# Nanobody designs against a Brevundimonas DUF6894 domain-containing protein

Target: MTRFHFHAADGTPFRDRHGEELPDLDAARTVALDILTEMLPSRAVEFWDQKSFSVSVKDETGRLVAVLMTMAVVDPEPLADVPPES

Starting nanobody, numbered sequentially along the chain: QVQLVETGGGLVQAGGSLRLSCVASGGVSGIRRMGWFRQAPGKERDFVAGIVFSNNYTYYQDSVKGRFTISRDNAKNTVYLQMNSLKPEDTAVYYCKAIYRDEEYPFYREYVWGRGTLVTVSS

The two are predicted to dock like this:
């Protein structure tokens, strides 16, 4: 039984001051995924601006247990710059 | 503004069963996870079981695995704890807890406790 803190970031940090008591790492990983899938769609503008969003999991000692990173890699030559083919 | 009400506690003989219910009201659409905790006399409040609302993933303290089952009725905003093969060591006040999203600050997570329901398991 350990308290885990779930911090999110996309250029703006969202600190989890209270944390959640969970029985093991499998539960912590499931909670981290739930947080990611809830927050990321509502941060769509910030995500495409930063092209990344993360959820960091720390235990009560401050040890980093896991990081979930979502990243976008875009084509450096957008379609608007591609000449039409005839 | 989530409120939780536990019911189903009582006195039961060892080896018996009870089902606890926790009914959520208020801003229930923001609830992300719910769980059960218990506090035996002279002890700290201990985790028992939890459920993640998005996918119904369940997780349990080792001492209750195989005996207790957490479940959810989405239509009634209710979470249950089915307790089988009860032991005197399970005697405690059982509390329901919810973790929910604040409507004004949606990235801020809040939690709330119910008032508890007493379970007494006699030998």
């Amino acid at each position: 039984m350990t308290r885990f803190h779930f911090h999110a970031a996309d250029g703006t940090p969202f600190r989890d001051r209270h944390g959640e008591e969970l029985p093991d790492l499998d539960a912590a990983r499931t909670v981290a995924l739930d947080i990611l899938t809830e927050m990321l769609p509502s941060r769509a503008v910030e995500f495409w601006d930063q092209k990344s969003f993360s959820v960091s999991v720390k235990d009560e000692t401050g040890r980093l247990v896991a990081v979930l990173m979502t990243m976008a890699v875009v084509d450096p030559e957008p379609l608007a710059d591609v000449p039409p083919e005839s | 503004q989530v409120q939780l009400v536990e019911t189903g506690g009582g006195l039961v003989q060892a080896g018996g069963s009870l089902r606890l219910s926790c009914v959520a009201s208020g801003g229930v659409s923001g609830i992300r996870r719910m769980g059960w905790f218990r506090q035996a006399p002279g002890k700290e409040r201990d985790f028992v079981a939890g459920i993640v609302f998005s996918n119904n993933y369940t997780y349990y303290q080792d001492s209750v695995k195989g005996r207790f089952t957490i479940s959810r009725d989405n239509a009634k905003n209710t979470v249950y704890l089915q307790m089988n093969s009860l032991k005197p060591e399970d005697t405690a006040v059982y509390y329901c807890k919810a973790i929910y999203r604040d409507e004004e600050y949606p990235f801020y997570r809040e939690y709330v406790w119910g008032r508890g329901t007493l379970v007494t398991v006699s030998s």

All structures and outcomes here were inferred from a model's predictions of the complex, and none was measured.

## 1. R32->Y

R32->Y was computed to be unfavorable. In the binder's CDR1, R32 had formed salt bridges with D34 and E38 on a target helix. With a neutral, rigid ring there, the model could not place the binder reliably, and the starting sequence remained the working design.

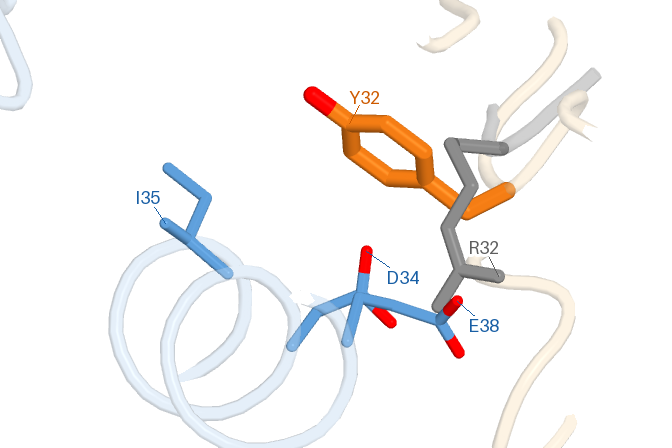
R32->Y near target D34, I35 and E38, with the old side chain gray, the new one orange and target residues blue. Here and below, any dashes link polar atoms that lie close in one sampled model; the text follows the consensus of the predictions, so the two can differ.

## 2. I99->E

I99->E was expected to give a much weaker binder and was dropped. I99 in CDR3 had only grazed target E20, and the variant had no dependable pose. A carboxylate beside that glutamate probably caused repulsion.

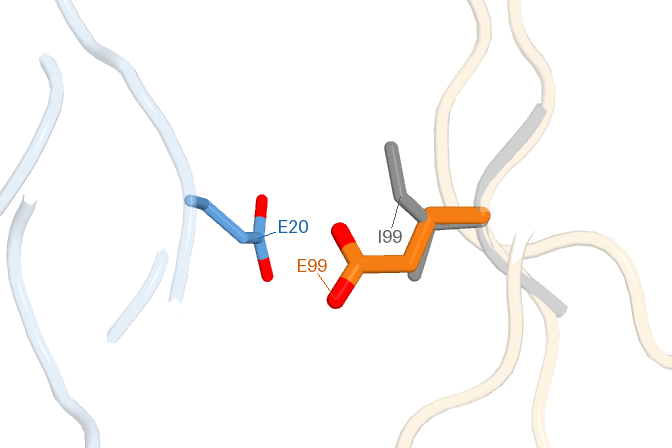
I99->E near target E20, overlaid on the earlier design's pose.

## 3. R32->V

R32->V left predicted binding about unchanged and was not kept. Valine gave up both salt bridges and only brushed target D34 and E38. The charge therefore seemed dispensable, suggesting that tyrosine's trouble had been its bulk or shape.

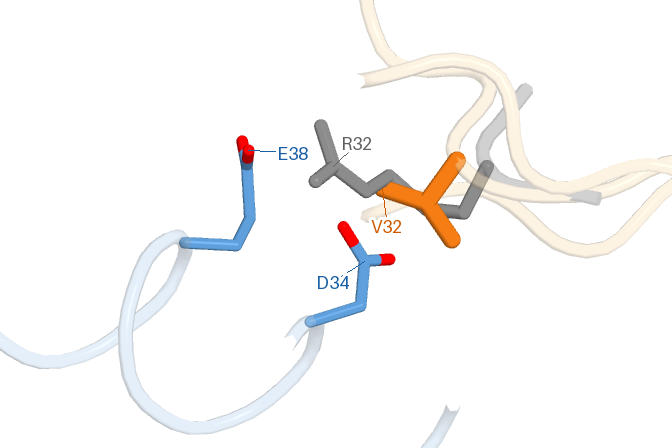
R32->V beside target D34 and E38.

## 4. R33->P

With R33->P, the design was less likely to bind, by the model, and was set aside. R33 in CDR1 had bridged the target's strand residue E20 and helix residue D34 while resting against V31. Proline could form neither salt bridge, and the binder's placement became uncertain.

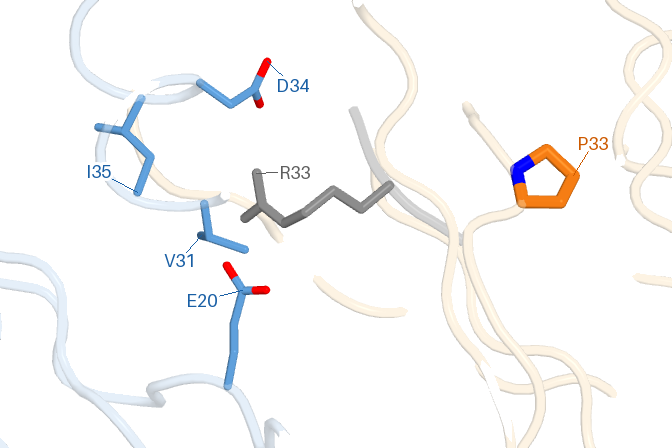
R33->P near target E20, V31, D34 and I35, overlaid on the earlier design's pose.

## 5. R33->I

R33->I was computed to be strongly unfavorable, so arginine stayed. No reliable pose emerged. Isoleucine might have suited target V31, but it offered no countercharge to E20 or D34.

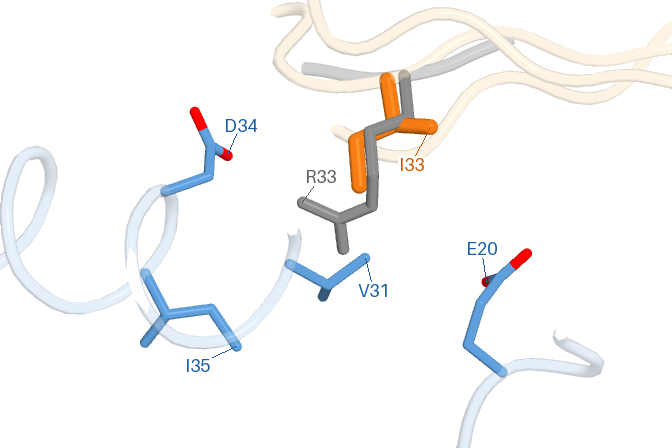
R33->I among target E20, V31, D34 and I35.

## 6. V52->R

V52->R made binding far less likely, by the model, and was discarded. V52 in CDR2 had sat against target D34. Although arginine could in principle pair with that acid, no clear binding arrangement was found. The long side chain probably did not fit so close to the helix.

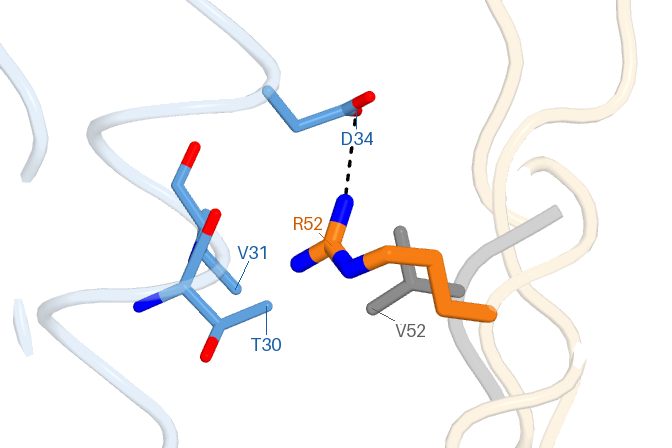
V52->R beside target T30, V31 and D34.

## 7. S54->A

S54->A was computed to be roughly neutral and was not adopted. Removing this CDR2 hydroxyl erased a hydrogen bond to target D34, leaving a glancing contact. Elsewhere, binder F47 gained packing against target E21, while binder D46 came near that like charge. The hydrogen bond appeared to matter little on balance.

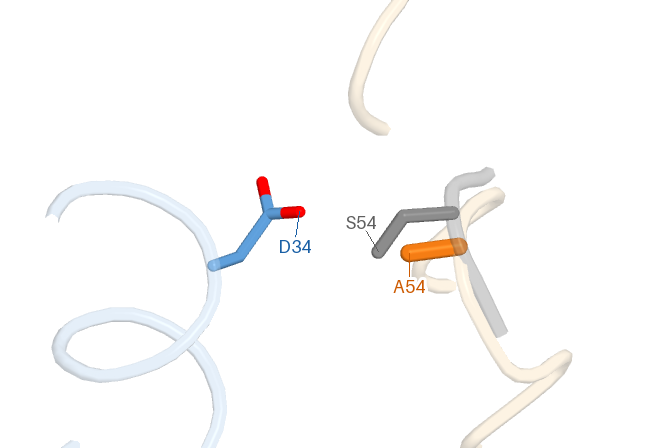
S54->A beside target D34.

## 8. R33->N

R33->N was expected to yield a far weaker binder and was rejected. Again the pose was uncertain. Asparagine is polar but short and uncharged, so hydrogen bonding alone seemed unable to replace arginine's links to target E20 and D34.

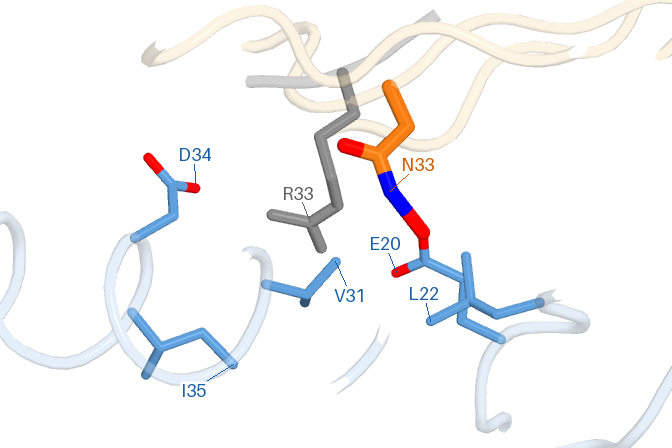
R33->N among target E20, L22, V31, D34 and I35.

## 9. F107->K

F107->K was computed to be favorable and became the working design. F107 in CDR3 had lain against target F14, M39 and R43, whereas lysine made no persistent contact. Binder R32 also lost its salt bridge to target E38. These losses did not explain the gain, although added positive charge may have suited the acidic surface.

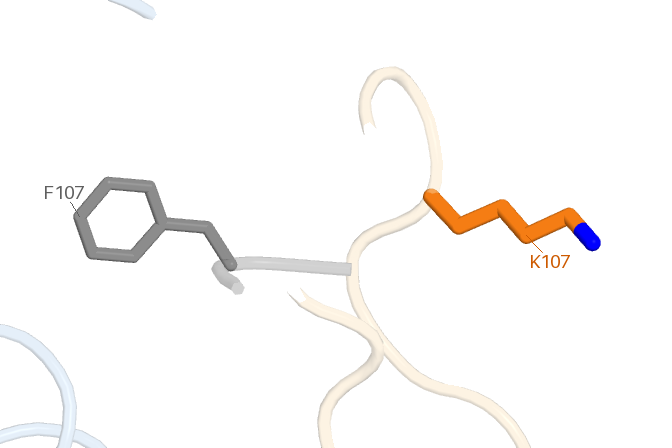
F107->K with the old binder overlaid on the new pose and no target residue close enough to draw.

## 10. N55->H

Compared with the new working design, N55->H was expected to be a weaker binder and went no further. N55 in CDR2 had just reached target T30, and histidine held no lasting contact. So small a change did not clearly account for the decline.

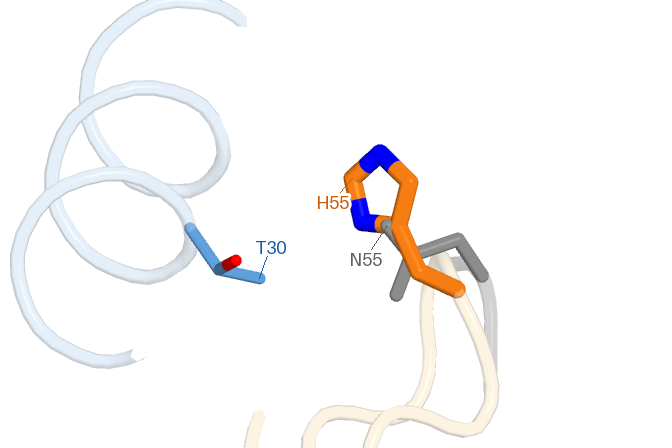
N55->H near target T30.

## 11. R33->G

R33->G was much less likely to bind, by the model, and was dropped. Without a side chain, both salt bridges and the packing on target V31 were impossible, and no trustworthy pose remained. As with proline, isoleucine and asparagine, losing a long cation between two acids was the likeliest cause.

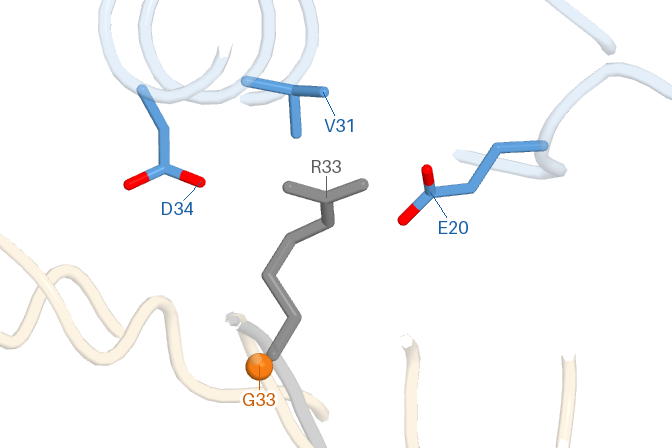
R33->G near target E20, V31 and D34, overlaid on the earlier design's pose.

## 12. V52->T

V52->T was computed to be unfavorable, and valine was retained. Threonine lost the packing against target D34 and only skimmed T30. Since it matches valine in size but swaps a methyl for a hydroxyl, this result and the arginine one suggested a need for a compact, nonpolar group.

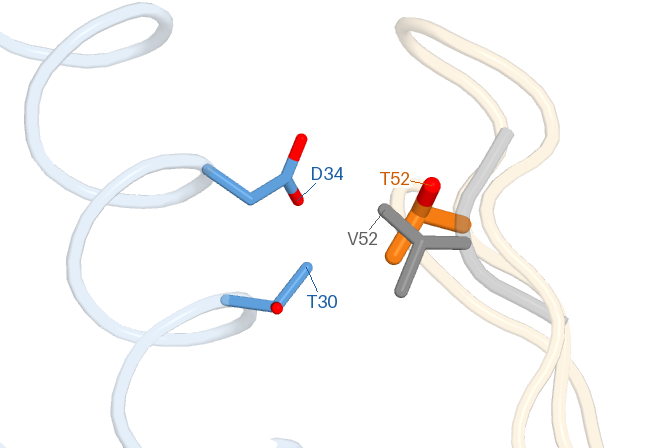
V52->T beside target T30 and D34.

## 13. Y108->I

Y108->I lowered the modelled likelihood of binding and was not kept. Y108 in CDR3 had spread across target loop residues F14, R15 and D16 and helix residue M39. Isoleucine kept F14 and met H7 and I35, but lost the other three. A broad ring probably covered this patch better than a branched chain.

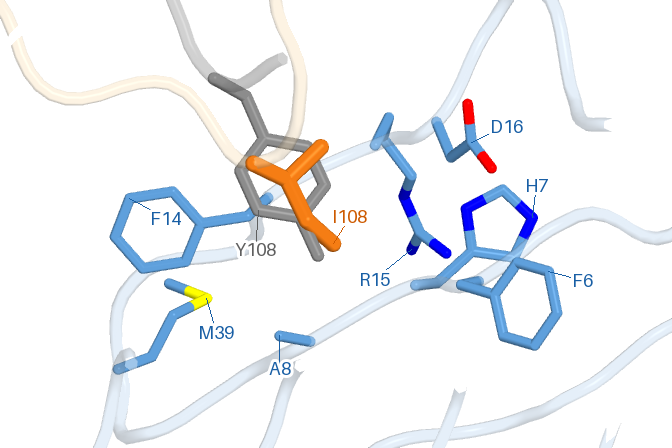
Y108->I among target F6, H7, A8, F14, R15, D16 and M39.

## 14. R101->K

R101->K was expected to bind about as well as the working design, which stayed as it was. Lysine preserved this CDR3 position's packing and salt bridge with target E38, while binder Y105 gained contacts with target T12 and F14. Either long cation appeared to serve.

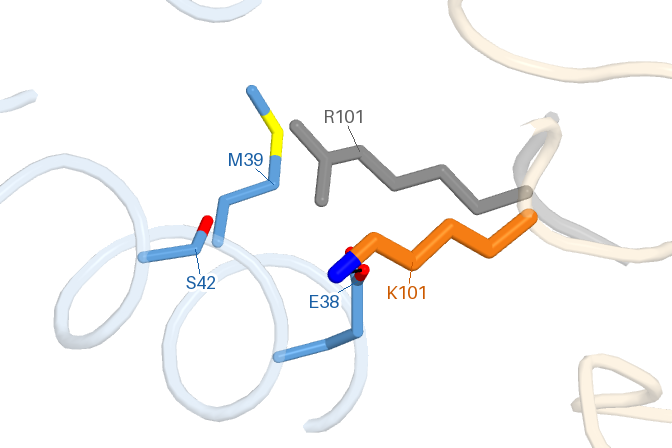
R101->K beside target E38, M39 and S42.

## 15. Y111->H

Y111->H was more likely to bind, by the model, and was carried forward alongside K107. In the working design, Y111 in CDR3 had no consistent target contact. Histidine packed against target H18, perhaps because its smaller ring fitted more easily beside that loop.

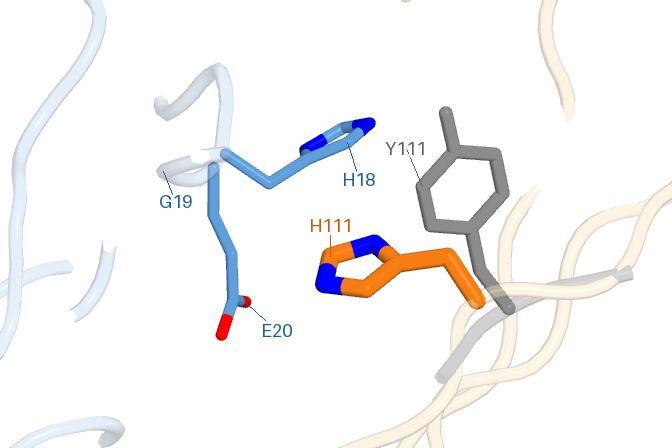
Y111->H near target H18, G19 and E20.

## 16. R109->Y

R109->Y was computed to be strongly favorable and joined the working design. R109 in CDR3 had formed a salt bridge with target D16, hydrogen-bonded to the F6 backbone and touched I35. Tyrosine instead lay along the helix against I35, E38 and M39, with a hydrogen bond to E38.

Binder Y108 took over the bond to the F6 backbone and gained packing on target A8 and R15. The two tyrosines apparently complemented this partly hydrophobic surface well enough to outweigh the lost salt bridge, as well as the packing lost by binder F47 on target P23 and binder R101 on target E38.

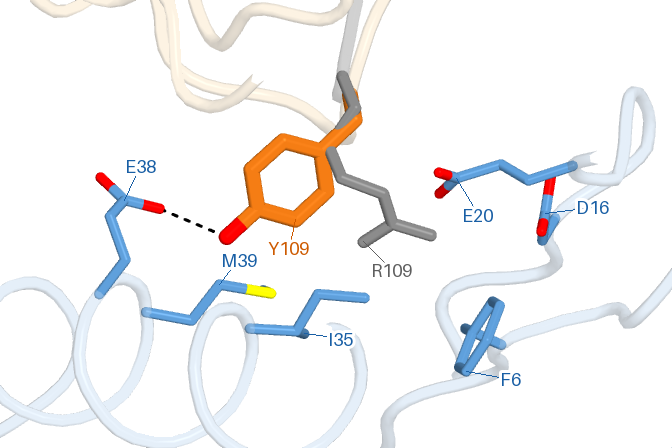
R109->Y among target F6, D16, E20, I35, E38 and M39.

## 17. K107->Y

K107->Y made little difference to expected binding, so lysine stayed. Tyrosine packed on target F14, which lysine by now touched lightly, and binder R101 regained packing on target E38. The added contacts brought no clear benefit, and positive charge at 107 did not seem essential in this background.

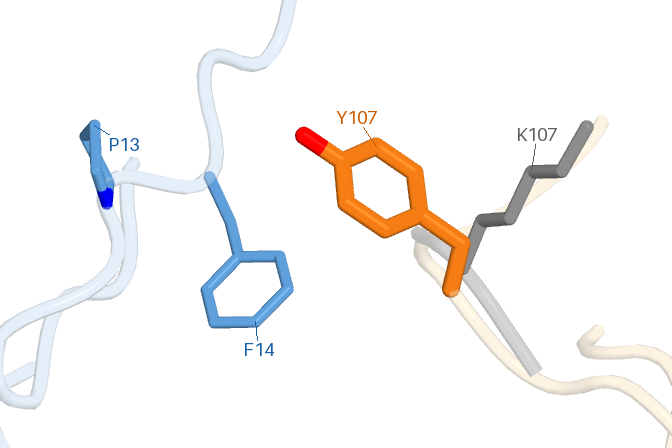
K107->Y near target P13 and F14.

## The final design

The best design combined F107->K + Y111->H + R109->Y. It had a confidently modelled interface and was expected to be a much stronger binder than the starting nanobody.

Final sequence: QVQLVETGGGLVQAGGSLRLSCVASGGVSGIRRMGWFRQAPGKERDFVAGIVFSNNYTYYQDSVKGRFTISRDNAKNTVYLQMNSLKPEDTAVYYCKAIYRDEEYPKYYEHVWGRGTLVTVSS

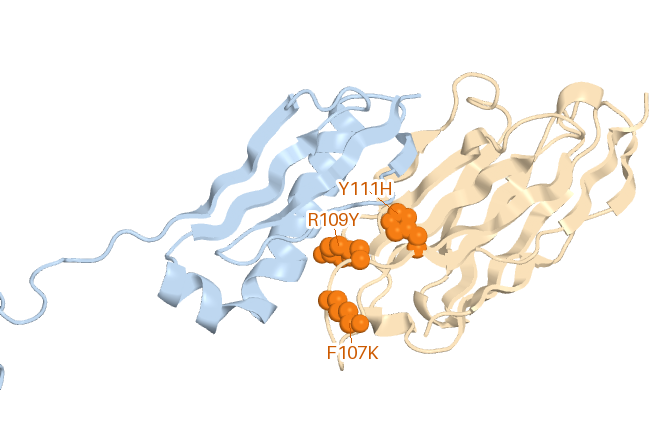
The final complex, with the target pale blue, the binder pale orange and side chains that differ from the start as orange spheres.

## What the predictions favored

The predictions favored arginine at binder position 33, spanning target E20 and D34, and tyrosines at 108 and 109. Y108 covered the target's F14 to D16 loop and bonded to the F6 backbone, while Y109 lay against I35, E38 and M39. They also favored compact, nonpolar valine at 52 against the helix and histidine at 111 against target H18. Either arginine or lysine served at 101 opposite target E38. Binder F47, Y57, Y59 and Q61 supplied further packing but were never varied.

Some contacts mattered less than they looked. Removing the salt bridges of binder R32 with valine, or the hydrogen bond of S54 with alanine, had little computed cost. At 107, lysine was preferred to the original phenylalanine, though tyrosine later did about as well.

The model disfavored uncharged replacements at 33, an acid at 99 beside target E20, arginine or threonine at 52, tyrosine at 32, histidine at 55 and isoleucine at 108. Overall, it favored positive charge at particular sites on this acidic target, with aromatic rings covering the neighboring hydrophobic patch.